# Shaping a minibinder against AbiGI

The target is the abortive infection protein AbiGI.

Target sequence: MTKKEMVLRMAADNNGIILTKQLTEAGIYRSVLKDLEDEGKLTKVQHGVYVTEDGYVDDFFLLQHRFPSGIYSHETALYLLGYSDRAPIRITMTFPQGTSSKRIKDEDIRPILISKNLDVGKTALYRNGNEIIVYEIERTLVDLIKPRYEADMEQLIPALKRYARNKNDINKLFEYAKLFGVEQKMHDYMGVLL

Starting minibinder: MEKHYLRIKAKADKLIANASPDLAERARAYLAQLKDIAAEYDKKYASGNYKASELAAIFQRFLDVFFELMEVLKAVRREQQ

Predicted starting complex, target first:
Amino acid sequence: MTKKEMVLRMAADNNGIILTKQLTEAGIYRSVLKDLEDEGKLTKVQHGVYVTEDGYVDDFFLLQHRFPSGIYSHETALYLLGYSDRAPIRITMTFPQGTSSKRIKDEDIRPILISKNLDVGKTALYRNGNEIIVYEIERTLVDLIKPRYEADMEQLIPALKRYARNKNDINKLFEYAKLFGVEQKMHDYMGVLL
Amino acid sequence: MEKHYLRIKAKADKLIANASPDLAERARAYLAQLKDIAAEYDKKYASGNYKASELAAIFQRFLDVFFELMEVLKAVRREQQ
Repeated sequence: MTKKEMVLRMAADNNGIILTKQLTEAGIYRSVLKDLEDEGKLTKVQHGVYVTEDGYVDDFFLLQHRFPSGIYSHETALYLLGYSDRAPIRITMTFPQGTSSKRIKDEDIRPILISKNLDVGKTALYRNGNEIIVYEIERTLVDLIKPRYEADMEQLIPALKRYARNKNDINKLFEYAKLFGVEQKMHDYMGVLL
Repeated sequence: MEKHYLRIKAKADKLIANASPDLAERARAYLAQLKDIAAEYDKKYASGNYKASELAAIFQRFLDVFFELMEVLKAVRREQQ
């Protein structure tokens, strides 16, 4: 009933996480977050993100909240999707063409800028209850085999073999290869799938 | 697809040269299926008249038979230890 009770309920409904923009959308003053933090009921973990005492926030969720137009891709997506056991040294995200590079450089993100098909193959992945947006495996594999991308072969080759053995729907792989103009590269890599 | 079939055949033929007759026969049967599927794929691709889903379906059949062949070849290797 109180504004504080509403905010704590919103956090509980969201795995213990509350975003400043959620308050704005609900017509609740941001000062309520400060009051709850002073009472020890919330902790500010980054600009615009608060967590309850028992809540947990994933680092990939936090990074993507700072860069909401970025989609996890390439070797980072392989790791997040479970197709690589190697945690990325440098996070790769795909952005719309024209995205400003200043903040991206400050975070040591490897940016991939594209003008078409940004939304093709987006999927939601949950890490400890935190939603992140990543390219699904078929889009990720197609991105990795593109001629101008220097993929880490120690990650790509095992990922292709795992994809084939997991009995995935290869229809999407062929559709994406055609869409992105890499059918010939996919044919070149078919031996690795086998 | 023919290129990949030929590579698979070369490796399989080496392994089954000394395999028991039952395993060698099973491996050869799968190799014959892979040859036919590879030809079907290449013909469809060369035609230029196909949906991505049609090529994907032919390739999936190739994969299924390939994995069955791999199980036979694993059995051949265990025999030879």

All structures and effects on binding here are computed predictions, not measurements.

## The third helix and the aromatic side chains

What does Ala52→Gly/Glu68→Lys do to the starting binder?

Predicted binding is weaker, and the mutant has no reliable placement on the target. Ala52, in the binder's third helix, rests against target Phe174 and Glu175, while Glu68 makes no lasting contact. Glycine removes the methyl group and tends to loosen a helix, which may explain the loss, although the charge reversal could also matter.

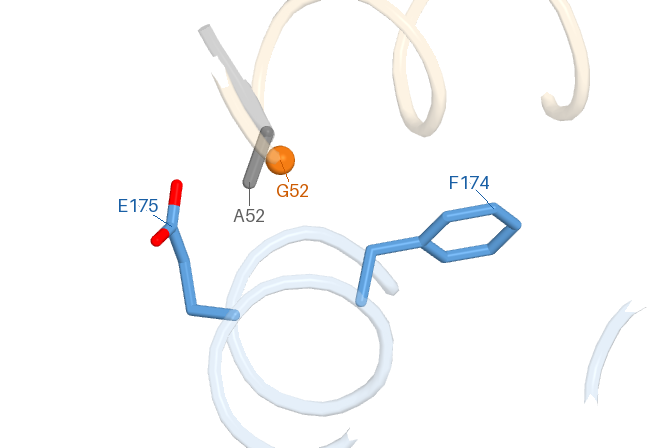
Ala52→Gly beside target Phe174 and Glu175, with the old side chain in gray, the new residue in orange and the target in blue. Here and below, any dashes link polar atoms that lie close in one sampled model; the text counts only contacts that most of the models share.

How does the binder respond to Tyr50→Leu/Phe67→Tyr?

The modelled interface deteriorates sharply. Binder Tyr50, in a loop, only grazes target Lys178 and Glu183, and Phe67 lies against target Ala164 and Arg165. Leucine gives up a ring and a hydroxyl near charged residues, while tyrosine adds a hydroxyl that may fit poorly. With no dependable pose, neither can be singled out.

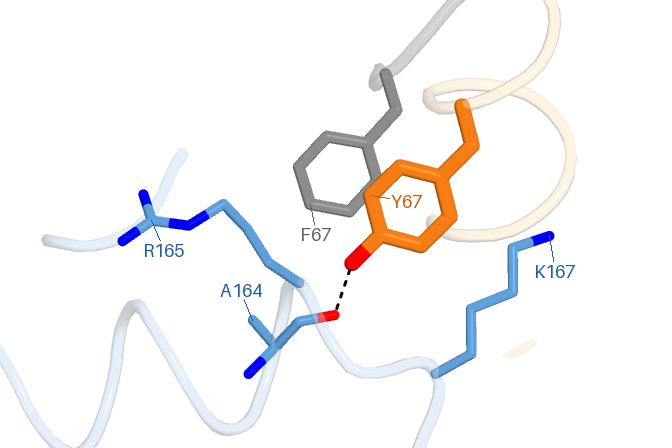
Phe67→Tyr near target Ala164, Arg165 and Lys167.

What if one ring loses a hydroxyl and another gains one, in Tyr41→Phe/Phe62→Tyr?

Binding is predicted to be much weaker. Tyr41, in the binder's second helix, contacts target Phe174, His187 and Met190 and hydrogen-bonds to that histidine, a bond phenylalanine cannot make. Binder Phe62 meets target Leu194, a nonpolar side chain that offers a new hydroxyl no partner. Either mismatch could be responsible.

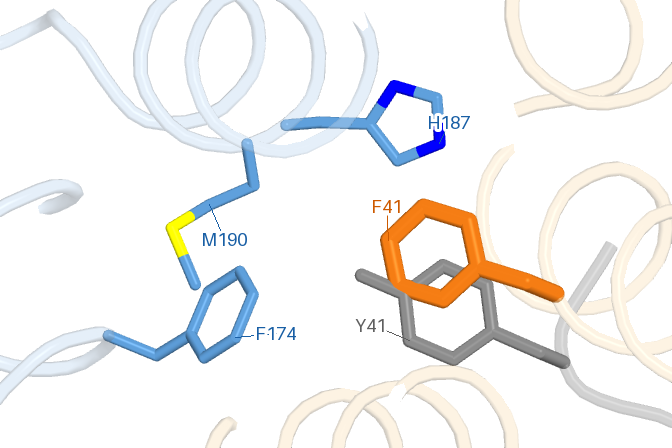
Tyr41→Phe with target Phe174, His187 and Met190.

Where does Met1→Ile/Tyr45→Ser lead?

It leads to a far poorer modelled interface. Binder Met1 scarcely reaches target Met190, whereas Tyr45, on the second helix, leans on target His187. Serine keeps a hydroxyl but lacks the ring's reach and surface, so it is the likelier cause, though the pair does not isolate it.

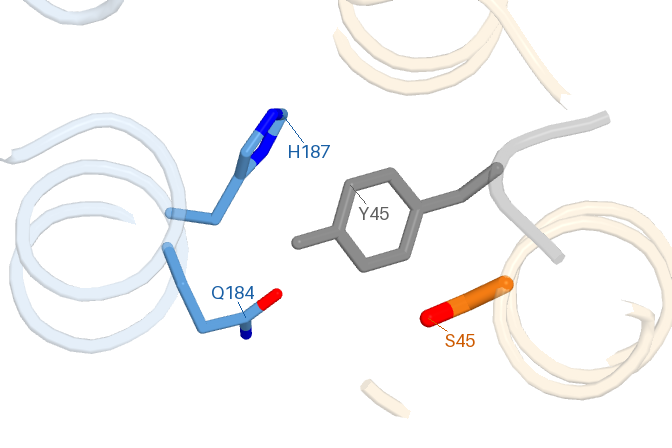
Tyr45→Ser next to target Gln184 and His187.

## The patch around target Phe174 and its borders

How does Tyr41→Leu/Ala56→Ser fare?

Predicted binding falls steeply, and the starting sequence remains the best design so far. Ala56, on the binder's third helix, nestles among target Ile170, Asn171 and Phe174, where serine would put a hydroxyl into a largely nonpolar spot. Leucine at binder position 41 also forfeits the ring and the hydrogen bond to target His187.

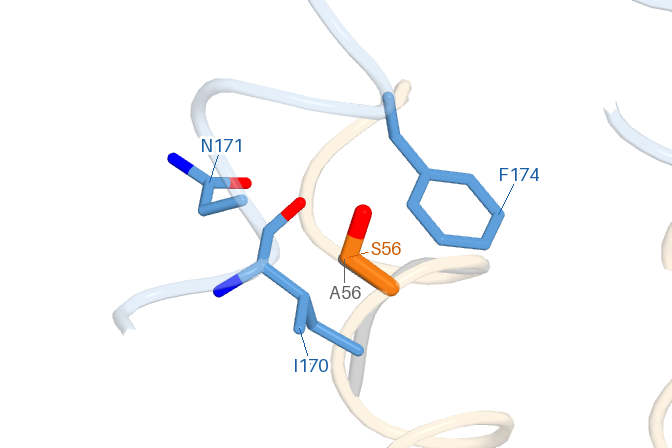
Ala56→Ser, overlaid on the earlier design's pose, with target Ile170, Asn171 and Phe174.

What comes of Phe67→Asp/Gln80→Asn?

The modelled interface improves greatly. This mutant becomes the best design so far, and both replacements carry forward. Where binder Phe67 lies against target Ala164 and Arg165, Asp67 just brushes target Lys167. A small acidic side chain may suit this basic edge better than a large ring. Position 80 makes no lasting contact either way, but its share is not separated out.

Contacts also shift elsewhere. Binder Tyr45 now meets target Glu183, and Tyr50 gains a hydrogen bond to that glutamate and a backbone hydrogen bond to target Lys178. Binder Gln60 leaves target Ile170. The gain may therefore come partly from how the whole binder settles.

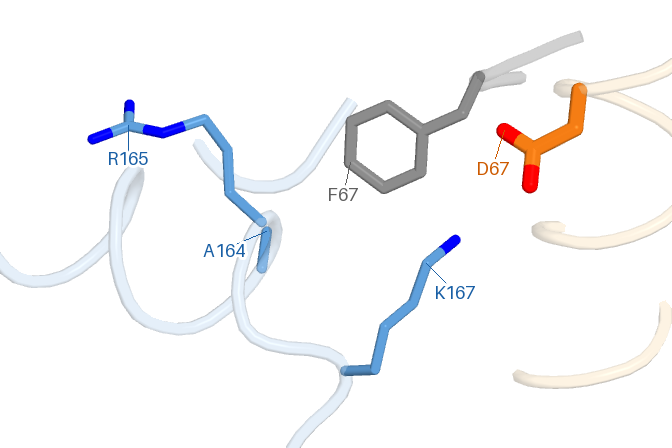
Phe67→Asp near target Ala164, Arg165 and Lys167.

What happens when two side chains grow, in Ala52→Met/Phe59→Trp?

Expected binding is far weaker than for the best design so far, and no convincing pose emerges. Phe59, on the binder's third helix, sits in a hydrophobic patch of target Ile170, Phe174, Met190 and Leu193. Binder Ala52 lies close against target Phe174, Glu175 and Lys178. Both new residues are largely nonpolar, so crowding at one or both sites is a reasonable inference.

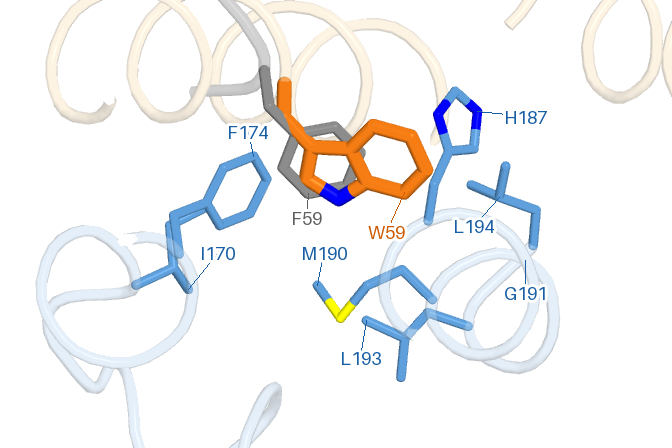
Phe59→Trp amid target residues including Ile170, Phe174, Met190 and Leu193.

What is the effect of Lys51→Glu/Leu55→Trp?

The interface deteriorates badly in the model. Leu55, on the binder's third helix, touches target Phe174, and tryptophan's broad double ring may not fit the same space. Binder Lys51, in the loop, only skims target Lys178. That points toward the tryptophan, though this mutant alone cannot show it.

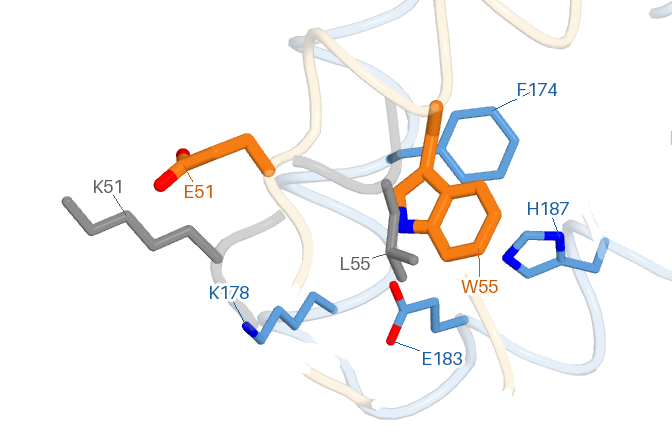
Leu55→Trp and Lys51→Glu with target Phe174, Lys178, Glu183 and His187.

## The surface around target His187 and Met190

How does Arg7→Met/Tyr41→Leu compare with the best design so far?

Its predicted binding is much weaker. Arg7, on the binder's first helix, hydrogen-bonds to the backbone of target Gly191 in the starting design but by now hardly reaches it. Binder Tyr41 still spans target Phe174, His187 and Met190. Leucine appears here in a second poor mutant, suggesting that hydrophobicity alone cannot stand in for tyrosine.

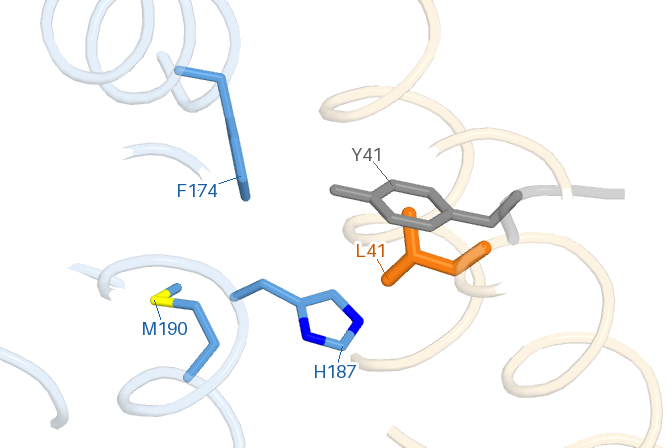
Tyr41→Leu facing target Phe174, His187 and Met190.

And what of Tyr41→Phe/Ala56→Leu?

The modelled interface suffers heavily. Leucine probably overfills the niche that binder Ala56 occupies among target Ile170, Asn171 and Phe174. Phenylalanine keeps the ring at position 41, and the best design so far shows no hydrogen bond from there to target His187. Even so, the missing hydroxyl cannot be cleared of blame.

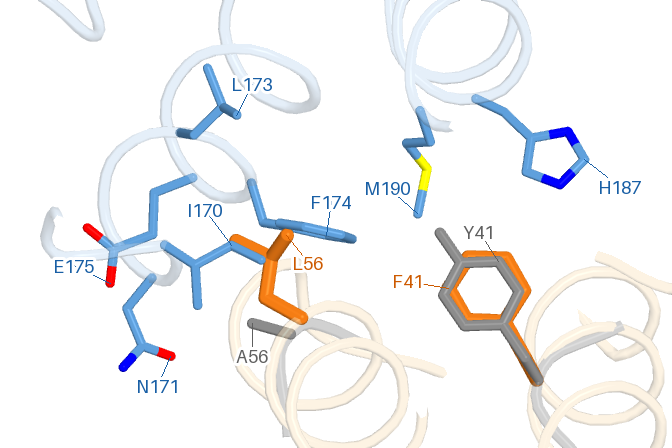
Ala56→Leu and Tyr41→Phe, overlaid on the earlier design's pose, with target residues including Ile170, Asn171, Phe174 and His187.

Does His4→Asp/Asp42→Leu shift the prediction?

Yes, toward far weaker binding. His4, on the binder's first helix, hydrogen-bonds to the backbone of target His187 and lies over target Met190, Gly191 and Leu194. Aspartate cannot normally donate a hydrogen bond from its side chain, and it brings charge to a nonpolar surface. Binder Asp42 has no steady partner on the target, so any effect there is probably indirect.

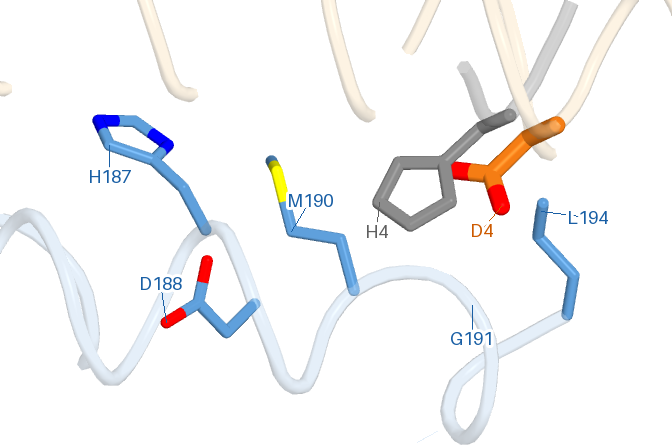
His4→Asp beside target His187, Asp188, Met190, Gly191 and Leu194.

What happens when two side chains shrink, in Tyr41→Gly/Phe59→Val?

Computed binding weakens greatly. The two binder rings both touch target Phe174 and Met190, from different helices. Glycine removes one side chain altogether and valine shortens the other, probably leaving the middle of the interface underfilled. Both are also poorer helix formers, so the binder's fold may suffer too.

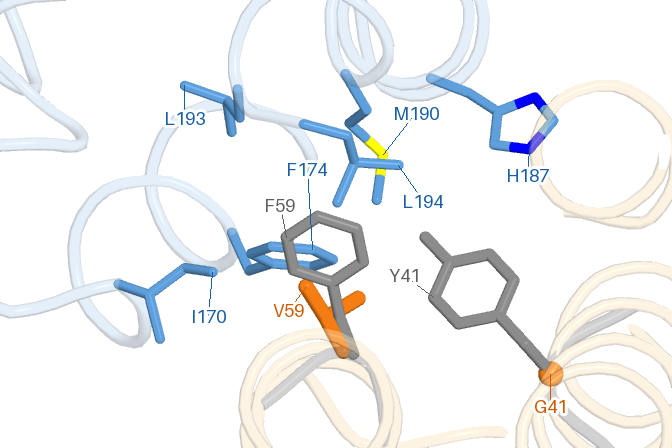
Phe59→Val and Tyr41→Gly, overlaid on the earlier design's pose, with target residues including Ile170, Phe174, His187 and Met190.

## The hydrophobic center and its rim

How does Tyr45→Lys/Phe59→His turn out?

The result is a severe deterioration of the modelled interface. Histidine keeps a ring at binder position 59, but a smaller, more polar one that likely suits target Ile170, Phe174, Met190 and Leu193 poorly. Lysine could in principle pair with target Glu183, which binder Tyr45 touches, but no trustworthy pose shows such a salt bridge.

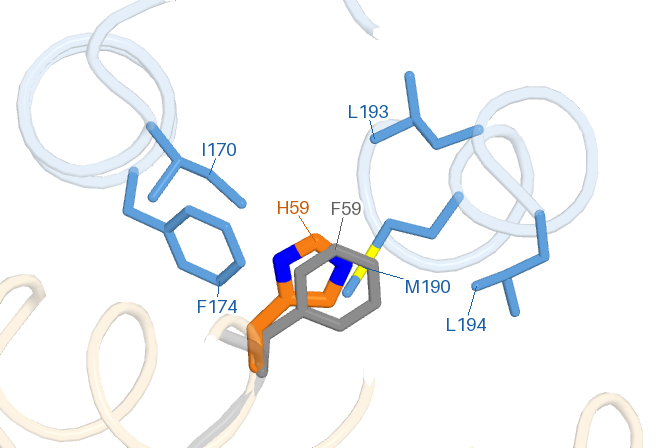
Phe59→His, overlaid on the earlier design's pose, with target Ile170, Phe174, Met190, Leu193 and Leu194.

What do two amides bring, in Tyr41→Asn/Asp67→Gln?

They bring much weaker predicted binding. Asparagine can form hydrogen bonds but is probably too short and polar to cover target Phe174, His187 and Met190 as tyrosine does. Glutamine removes the binder's negative charge near target Lys167, which may add to the loss.

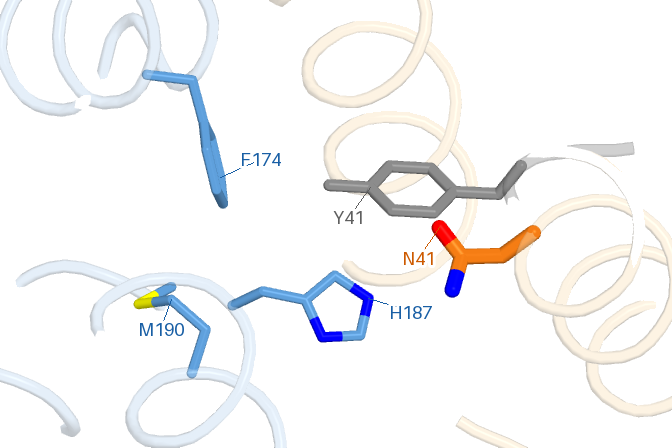
Tyr41→Asn with target Phe174, His187 and Met190.

How does the interface take Tyr45→Arg/Ala56→Tyr?

In the model it deteriorates drastically, leaving the best design so far unchanged. Tyrosine is probably too bulky for the space binder Ala56 fills against target Ile170, Asn171 and Phe174, in keeping with the leucine mutant. Arginine replaces the ring beside target Glu183, and any attraction between their charges fails to rescue the pair.

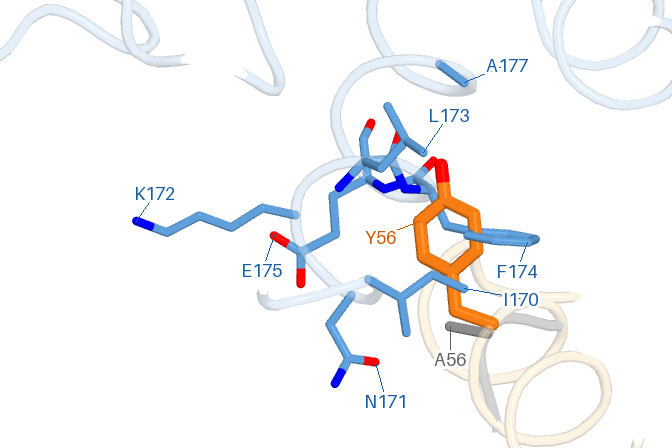
Ala56→Tyr, overlaid on the earlier design's pose, among target residues including Ile170, Asn171 and Phe174.

What follows from Lys51→Glu/Leu63→Arg?

Predicted binding is stronger, and both replacements are kept. Binder Glu51 skims target Lys178 just as the lysine does, though now with the opposite charge. Arg63, on the third helix, retains leucine's contact with target Leu194, perhaps through its nonpolar stem, and binder Phe59 now reaches Leu194 as well.

These small contact changes do not reveal which replacement helps. Since Glu51 is tolerated here, tryptophan looks the likelier culprit in Lys51→Glu/Leu55→Trp.

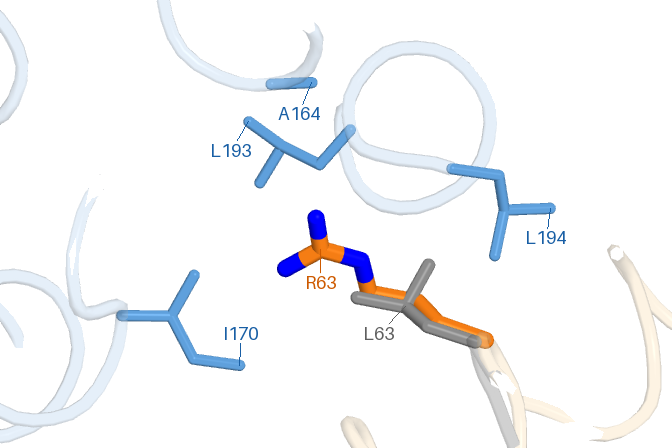
Leu63→Arg near target Ala164, Ile170, Leu193 and Leu194.

## The whole interface

The best design overall carries Lys51→Glu/Leu63→Arg/Phe67→Asp/Gln80→Asn. Its interface is modelled with confidence, and its predicted binding is far stronger than that of the starting design.

Final sequence: MEKHYLRIKAKADKLIANASPDLAERARAYLAQLKDIAAEYDKKYASGNYEASELAAIFQRFRDVFDELMEVLKAVRRENQ

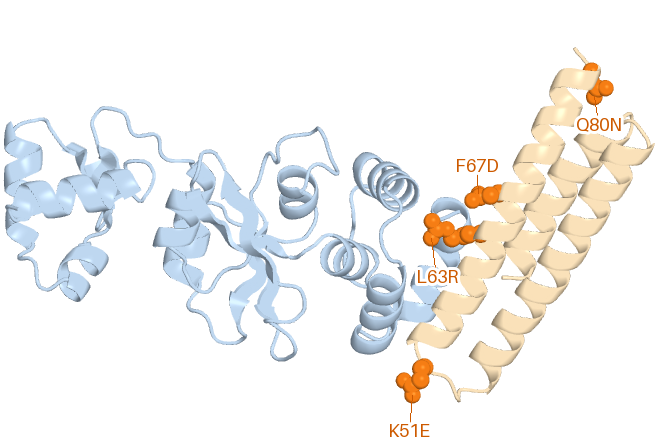
The final complex, with the target in pale blue, the binder in pale orange and the side chains that differ from the start as orange spheres.

What does AbiGI want from a binder?

The predictions favor an aromatic center, with binder Tyr41 against target Phe174, His187 and Met190, and binder Phe59 in the neighboring hydrophobic patch. Around target Phe174 they favor small alanines at binder positions 52 and 56 and leucine at 55. Binder Phe62, Arg63 and Phe66 gather around target Leu194.

At the rim, the favored side chains combine packing with hydrogen bonds. Binder His4 bonds to the backbone of target His187 and Gly191, Tyr45 to target Gln184, and Tyr50 to target Lys178 and Glu183. Acidic residues at binder positions 51 and 67 appear to suit the nearby target lysines.

Because every mutant pairs two replacements, these single-position preferences remain inferences. The predictions argue against shrinking the central rings or making them more polar, adding bulk at positions 52, 55, 56 or 59, and stripping the rim of its histidine and tyrosines. They favor keeping that core intact and adjusting charge at its edges.